The target was a bacterial protein annotated as containing a peptidase M15A C-terminal domain, and the sequence used may represent just one domain. The modelled site spanned an N-terminal helix, a later helix and the C-terminal tail, and the binder was an antibody Fv.

Target sequence: MNILKFCALVITLRAKWPFSVTSWGRTVKHNKDVGGVEGSDHLMWLGMDVILEPMEKNLDFEKDAGKIGLTALFENDHYHLQINRI

Starting Fv: VH: EVQLQQSGPELVQPGASVKISCKTSGYTFTKFDMHWVKQSHGKSLEWIGGIYPKFDDTSYKQSFKDKATLTVDKSSSTAYMELNSLTSEDSAVYYCATGNTEYWGQGTLVTVSA VL: DILLTQSPAILSVSPGERVSFSCRASQSILLILHWFQQRINGSPRLLIEYGFPADSGIPSRFSGSGSGTDFTLTINSVESEDIADYYCQQGYLYPLTFGSGTKLEIK

Computed backbone of the complex, before any changes:
């Protein structure tokens, strides 16, 4: 949940998977426009969109993310990373 | 609340195998890696390996690849570690830990009789 | 494998003193270093993760600092309940590794 913890997990994953970050954070207006709740991961800076090279579904990336407590969701033109919560 | 309850102490003979359980509750079992750690008497902690229950994906420290086997039972939210071909050097307390090593079991003492 | 070197092996201090524990990594682990407390007959307890308290139950006298290869755990004013072994652990690369520990004794 802590932004520093999320960043540390992303840095850990990036040590093995050199991805590019395309989005981090979201305005309150945009979150409301998509019907999101106040606690959206992007609003808390706990969600991040990244691009792999090549950008394709990769189960090894998803497994490695899960091992450290991140969920990697394939959204076709990027991966969404978010922190797993207890 | 998160709880990791390990199986009880084991007294075994050299050459035998032992299977330690780690039953979990209070969190989504498939969302976090489960780690196993060895602590010999008076010595530091040593990571054995981990298993990611969602994919049954295991990672082992090289020295434990032929010693330990990690498995899970998702239906009971329970992780297992089997230690084979036991010697006196395997006598230790073994811990399970999850949530990026935030939550630990109580430890399982394994004693290998001479 | 990433080696974590803890020093000293034993710290002996009086109640109320400030004490610092050192952990050095054999290569950069960025900020991905954790500190554990283990009391006699107890399981390891996560105190500091990524240089910050693990949760609100961690006494404020505990703090972590450092990045890269040199890390420090500090107890601002030692209390008798702090008698324990303290371990650092890196979460940067597999295999995960722990330091050899520092034993804290209270005079």
């Amino acid at each position: 949940m802590n932004i520093l913890k999320f960043c540390a997990l992303v840095i850990t994953l990036r040590a093995k998977w050199p991805f590019s970050v395309t989005s981090w954070g979201r305005t309150v207006k945009h979150n409301k426009d998509v019907g999101g709740v106040e606690g959206s991961d992007h609003l808390m800076w706990l969600g991040m969109d990244v691009i792999l090279e090549p950008m394709e579904k990769n189960l090894d990336f998803e497994k490695d993310a899960g091992k450290i407590g991140l969920t990697a969701l394939f959204e076709n033109d990027h991966y969404h990373l978010q922190i797993n919560r207890i | 609340e998160v709880q990791l309850q390990q199986s009880g102490p084991e007294l075994v003979q050299p050459g035998a195998s032992v299977k330690i359980s780690c039953k979990t509750s209070g969190y989504t079992f498939t969302k976090f890696d489960m780690h196993w750690v060895k602590q010999s008497h008076g010595k530091s902690l040593e990571w054995i390996g981990g298993i990611y229950p969602k994919f049954d994906d295991t990672s082992y420290k090289q020295s434990f690849k032929d010693k330990a086997t990690l498995t899970v039972d998702k239906s009971s939210s329970t992780a297992y570690m089997e230690l084979n071909s036991l010697t006196s050097e395997d006598s230790a307390v073994y811990y399970c830990a999850t949530g990026n090593t935030e939550y630990w079991g109580q430890g399982t003492l394994v004693t290998v009789s001479a | 494998d990433i080696l974590l070197t803890q020093s000293p092996a034993i710290l002996s201090v009086s109640p109320g003193e400030r004490v610092s524990f050192s952990c050095r990594a054999s290569q950069s682990i960025l900020l991905i270093l954790h500190w554990f407390q283990q009391r006699i007959n107890g399981s390891p307890r996560l105190l500091i993760e990524y240089g910050f308290p693990a949760d609100s139950g961690i006494p404020s006298r505990f703090s972590g600092s450092g990045s890269g290869t040199d890390f420090t755990l500090t107890i601002n004013s030692v209390e008798s309940e702090d008698i324990a072994d303290y371990y650092c652990q890196q979460g940067y690369l597999y295999p995960l590794t722990f330091g050899s520990g520092t034993k804290l004794e209270i005079k």

All structures and binding outcomes here were computed predictions, not experimental measurements. Numbering runs sequentially along each chain rather than following an antibody scheme. Binder residues carry the label VH or VL, and unlabelled residues belong to the target. Each variant was built from, and compared with, the best design so far, called the incumbent.

The first variant carried VL Y92L in CDR-L3, where the tyrosine lay against A15. The calculation had no real preference, so the starting design remained the incumbent. Leucine touched T12 instead, suggesting that one modest contact along the helix had replaced another.

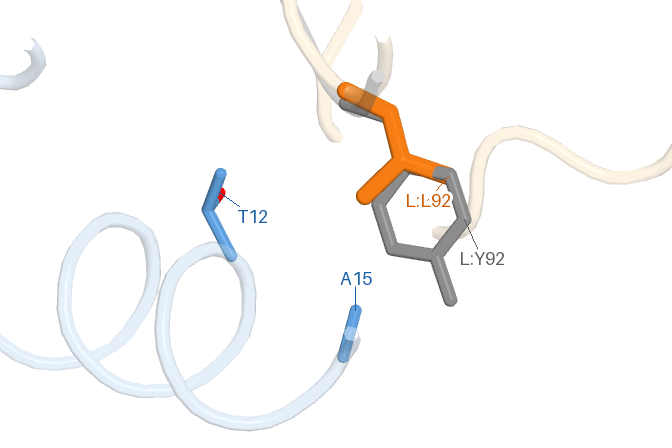
VL Y92L near T12 and A15, with the old side chain in gray, the new one in orange and target residues in blue. Throughout, dashed lines are the polar contacts of just the one model drawn; some don't hold up in repeat predictions, and the text doesn't count them.

VL Y50D replaced a CDR-L2 tyrosine that rested on K5 and A8. It was disfavored by the calculation, and the Fv could not be placed reliably. Aspartate might have paired with the lysine, but probably could not replace the ring's broad surface.

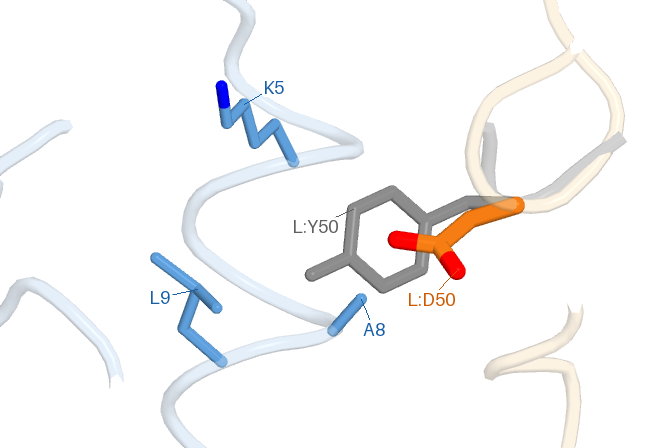
VL Y50D with K5, A8 and L9, overlaid on the incumbent's pose.

The next variant combined VH Y27D in CDR-H1 with VL L31V and VL I32F in CDR-L1. The original residues contacted I86, A8 and T12, respectively. The calculation disfavored the set and gave no dependable binding geometry. A charge beside I86 or a poorer fit along the helix could have been responsible.

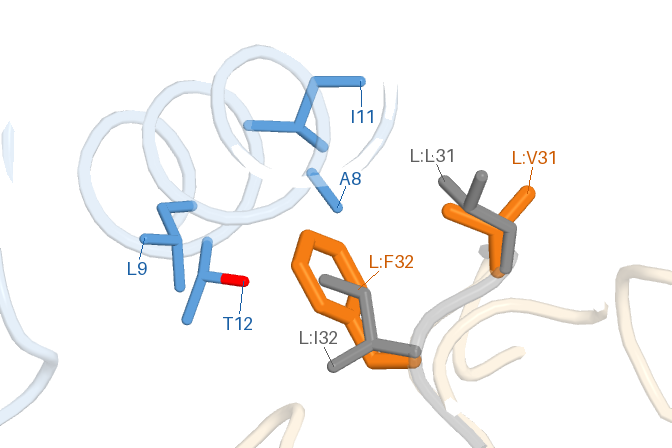
VL I32F and VL L31V with A8, L9, I11 and T12, overlaid on the incumbent's pose.

In CDR-H3, VH G99N changed a glycine with no consistent target contact, while VH E102R changed a glutamate that grazed K5. This pair was disfavored, and its placement was uncertain. Arginine may have repelled K5, or losing glycine may have strained the short loop.

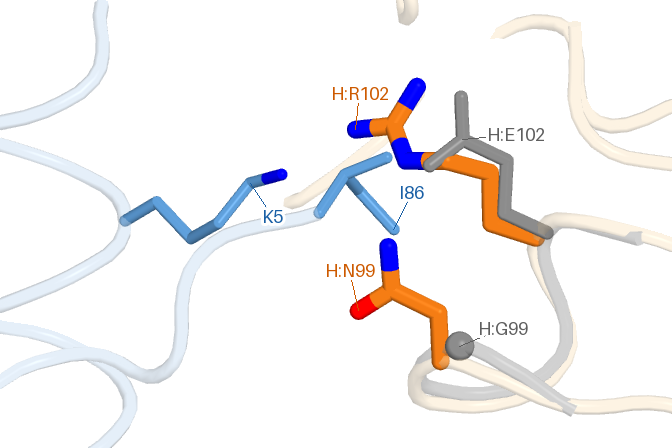
VH G99N and VH E102R with K5 and I86.

VH G26Y, VH F32L and VL L31Y were tried together. The glycine just reached I86, the phenylalanine covered N84, R85 and I86, and the leucine met A8. The calculation preferred the incumbent. With no trustworthy pose, added bulk could not be distinguished from loss of the ring against the tail as the cause.

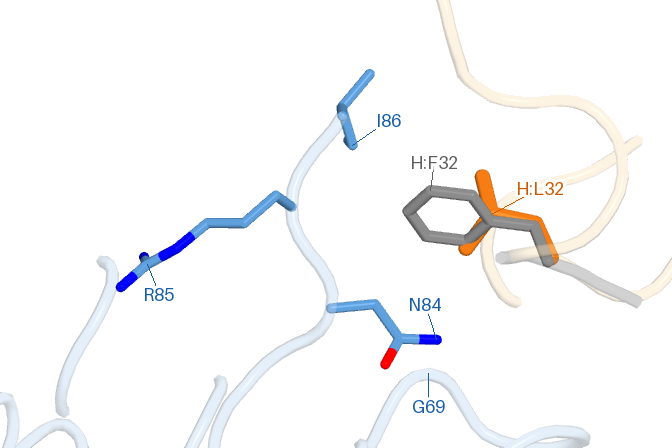
VH F32L with G69, N84, R85 and I86.

In CDR-H2, VH F55I replaced a ring lying on K63, and VH S59E replaced a serine hydrogen-bonded to K67. The variant was disfavored and had no well-defined pose. Glutamate offered a complementary charge, but branched isoleucine may have covered K63 less well than a flat ring.

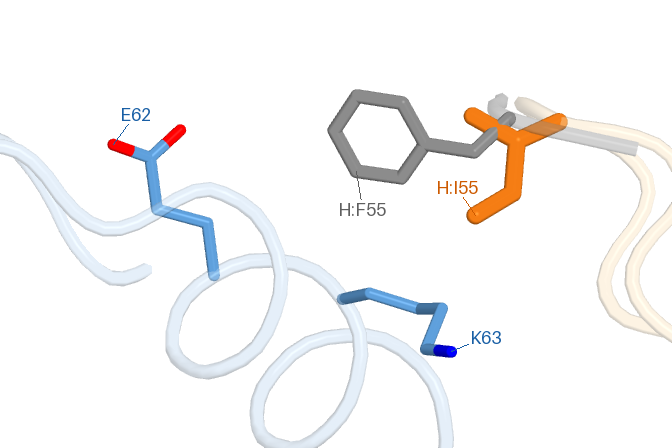
VH F55I with E62 and K63.

Another variant joined VH Y52R, VH S59Y and VL Y50Q. The CDR-H2 tyrosine spanned K63, G66 and K67, the serine bonded to K67, and the VL tyrosine met K5 and A8. The calculation went against it and left its position unresolved. Plausible costs included removing rings from both helices and putting arginine among lysines.

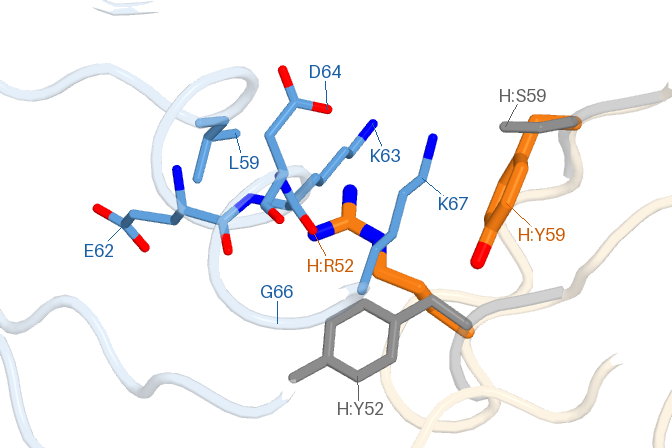
VH Y52R and VH S59Y with L59, E62, K63, D64, G66 and K67, overlaid on the incumbent's pose.

VH D33Y in CDR-H1 and VH F55Y altered residues that leaned on K67 and K63, respectively. The pair was favored by the calculation and became the incumbent. VH Y33 still touched K67, while VH Y55 kept K63, reached L59 and E62, and hydrogen-bonded to E62. The VH D57 salt bridge moved from K67 to K63, VH S59 lost its bond to K67, and VL Y94 gained one to that residue's backbone. The hydroxyl of VH Y55 was an appealing explanation, although neither mutation was tested alone.

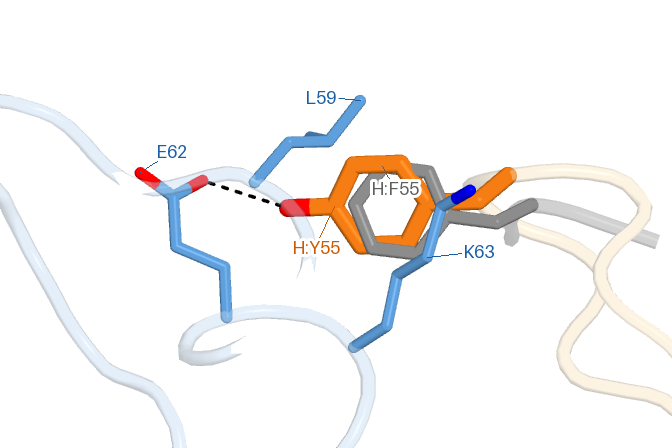
VH F55Y with L59, E62 and K63.

VL Y50W enlarged the ring resting on K5 and A8. The calculation disfavored it. Tryptophan added L4 and L9 to those contacts, but the distant salt bridge between VH D57 and K63 disappeared. The larger ring may have shifted the whole Fv, showing how more local contact need not improve an interface.

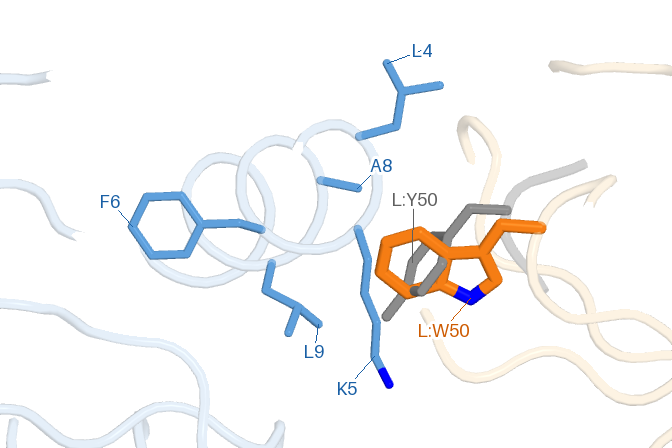
VL Y50W with L4, K5, F6, A8 and L9.

VH F32H changed the CDR-H1 ring that covered N84, R85 and I86. This mutation was favored and carried forward. Histidine kept N84 and I86 but released R85, while VH S59 regained its bond to K67 and contacts from VH V2 to I86 and VH Y55 to L59 lapsed. A smaller, more polar ring may have suited the partly polar tail, though the contacts did not clearly explain the gain.

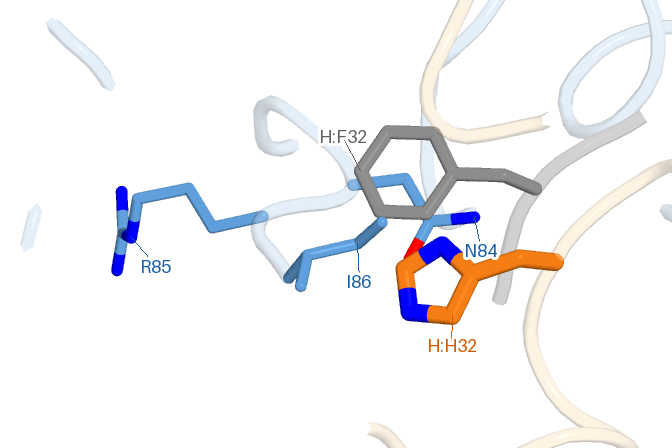
VH F32H with N84, R85 and I86.

VH S59Q, VL L31M and VL Y94F came next. The serine bonded to K67, the leucine touched A8, and the CDR-L3 tyrosine lay against K67 and bonded to its backbone. The calculation strongly disfavored the combination, and no reliable pose emerged. Removing the tyrosine hydroxyl and lengthening the serine may both have disturbed the bonding around K67.

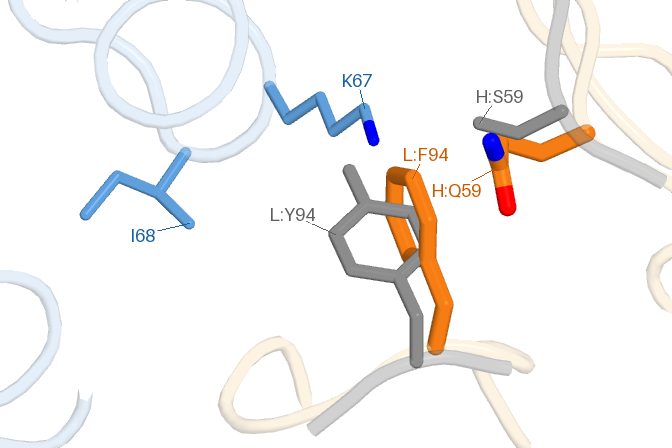
VL Y94F and VH S59Q with K67 and I68.

VH Y103W enlarged a CDR-H3 ring touching I86, and VL E49G removed a framework glutamate salt-bridged to K5. Together they were disfavored. Tryptophan retained I86, while VH H32 exchanged its I86 contact for a bond to the R85 backbone. Glycine made no lasting contact, so the missing salt bridge was a likely, but not isolated, cost.

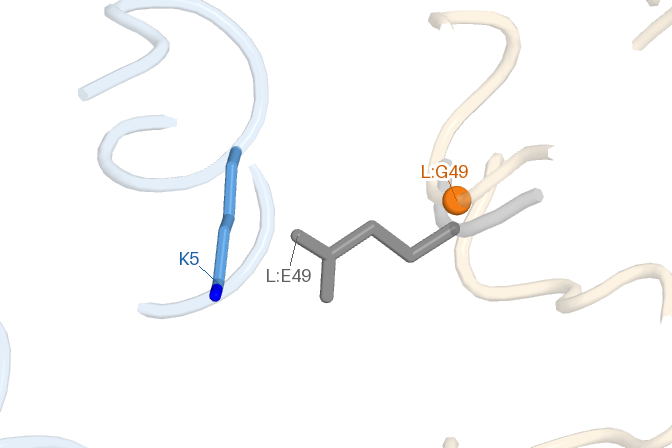
VL E49G with K5.

VL I32W replaced an isoleucine then seated on A8 and T12, and VL P53L replaced a CDR-L2 proline that brushed M1. The pair was disfavored by a wide margin. Tryptophan reached L9, T12 and I68 and hydrogen-bonded to T12, and leucine met K5. However, VL L31 and VL Y50 lost A8, and VL F52 lost M1, suggesting that the new residues had unseated their neighbors from the helix.

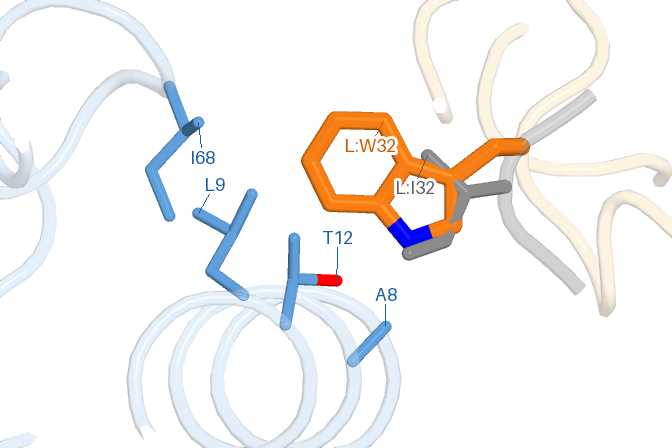
VL I32W with A8, L9, T12 and I68.

VH N100F changed a CDR-H3 asparagine by then only skimming K5 and I68, while VL Y94W changed the tyrosine that touched and bonded to K67. The calculation came out heavily against this variant. Phenylalanine lay against I68 and tryptophan preserved both interactions with K67, so the contacts did not account for the drop.

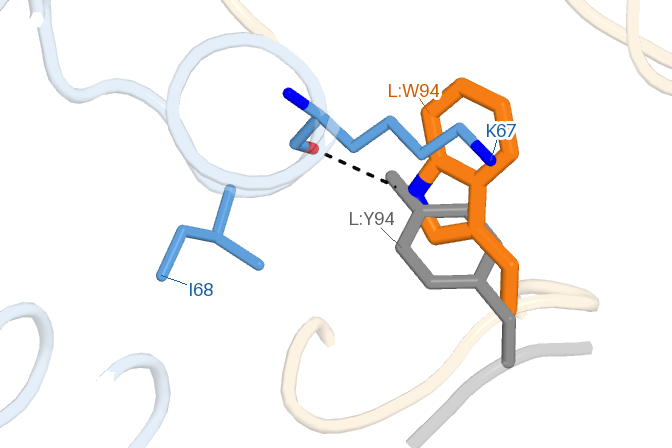
VL Y94W with K67 and I68.

VH S59Y and VL Y94L altered hydrogen-bonding partners of K67, and were accompanied by VL P53W at the proline near M1. This set was strongly disfavored, with no credible placement. Disrupted bonding around K67 and a bulky replacement for proline were both possible causes.

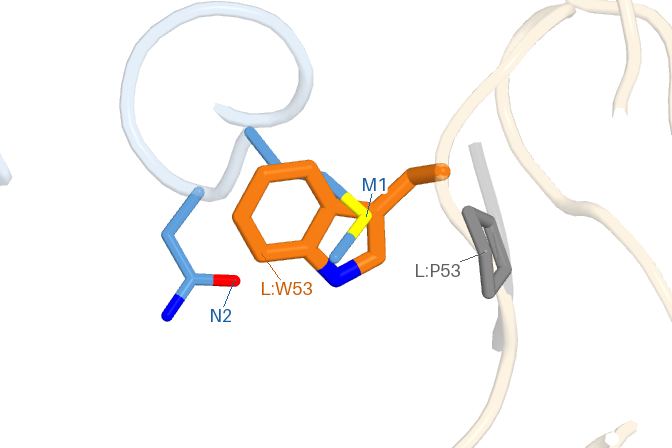
VL P53W with M1 and N2, overlaid on the incumbent's pose.

VH Y33P, VH Y52F and VH N100Q changed a tyrosine on K67, a tyrosine on K63 and G66, and the asparagine loosely adjoining K5 and I68. The calculation favored the trio, making it the incumbent. Proline only grazed G66 and K67, while phenylalanine kept K63 and G66. Glutamine touched G69 and hydrogen-bonded to the backbones of K67 and I68. VH D57 recovered its salt bridge to K67, although VL Y94 lost its backbone bond and VL Y50 its A8 contact. Glutamine's longer reach to the end of the helix may have helped, but the credit belonged to the combination.

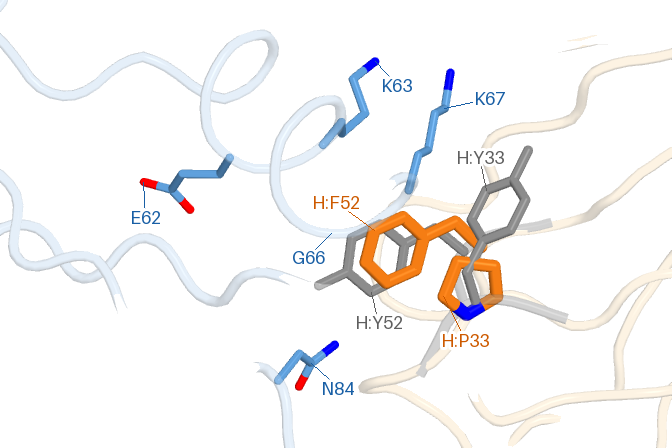
VH Y52F and VH Y33P with E62, K63, G66, K67 and N84.

VH H32F and VH P33D restored starting residues in place of the histidine on N84 and I86 and the proline near G66 and K67. The variant was sharply disfavored. Phenylalanine regained R85 and aspartate met K67, but VH F52 lost K63, and VH Y55 lost both its contact and its bond with E62. These CDR-H1 positions may therefore have influenced how CDR-H2 sat on the helix.

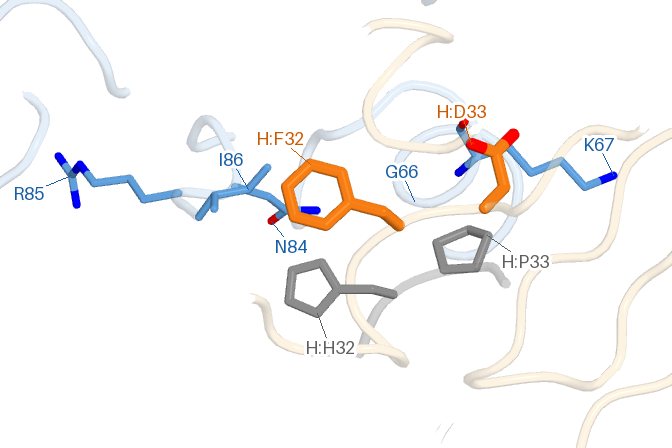
VH H32F and VH P33D with G66, K67, N84, R85 and I86.

VL Y94G removed the ring that still rested on K67. It was disfavored by the calculation. Glycine had no persistent contact, and new contacts from VL L93 to D64 and I68 and from VH Q100 to I68 apparently did not compensate. The tyrosine thus seemed useful even without its hydrogen bond.

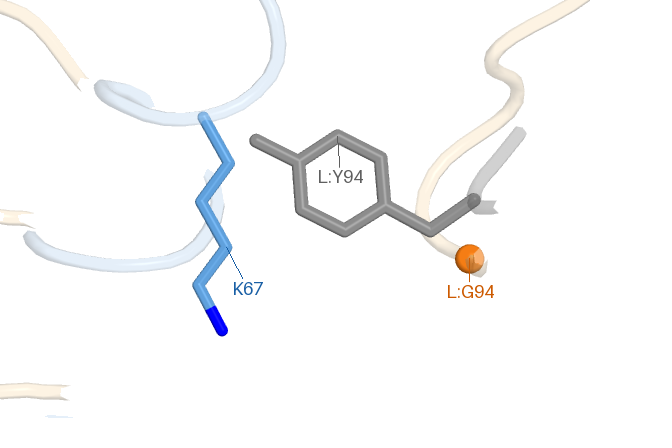
VL Y94G with K67.

The best design overall carried VH F32H, VH D33P, VH Y52F, VH F55Y and VH N100Q, with VL unchanged. The calculation strongly favored it over the start, although confidence in its predicted interface was only moderate.

Final Fv: VH: EVQLQQSGPELVQPGASVKISCKTSGYTFTKHPMHWVKQSHGKSLEWIGGIFPKYDDTSYKQSFKDKATLTVDKSSSTAYMELNSLTSEDSAVYYCATGQTEYWGQGTLVTVSA VL: DILLTQSPAILSVSPGERVSFSCRASQSILLILHWFQQRINGSPRLLIEYGFPADSGIPSRFSGSGSGTDFTLTINSVESEDIADYYCQQGYLYPLTFGSGTKLEIK

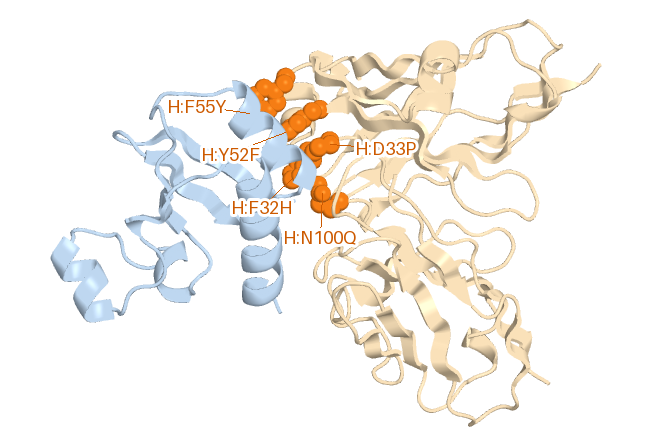
The final complex, with the target in pale blue, the binder in pale orange and side chains differing from the start as orange spheres.

For this target, the predictions favored flat rings and well-placed polar groups around the later helix. VH F52 covered K63 and G66, VH Y55 added a hydrogen bond to E62, VH D57 paired with K63 and K67, and VL Y94 lay against K67. VH Q100 supplied an amide for the backbone at the helix end. At the tail, the calculation preferred histidine to phenylalanine at VH position 32, flanked by VH Y27 and VH Y103 on I86 and a backbone bond from VH K31 to N84. Compact VH P33 belonged to the preferred combination, though it was never tested alone.

Along the N-terminal helix, the predictions favored keeping aliphatic VL L31 and VL I32 on A8, aromatic VL Y50 and VL F52 nearby, and acidic VL E49 near K5, while VL position 92 accepted tyrosine or leucine. They argued against aspartate or tryptophan at VL position 50 and against stripping the ring from VL position 94. More tentatively, because those mutations came in groups, they discouraged enlarging VH S59, adding bulk along the N-terminal helix and placing arginine near the site's lysines.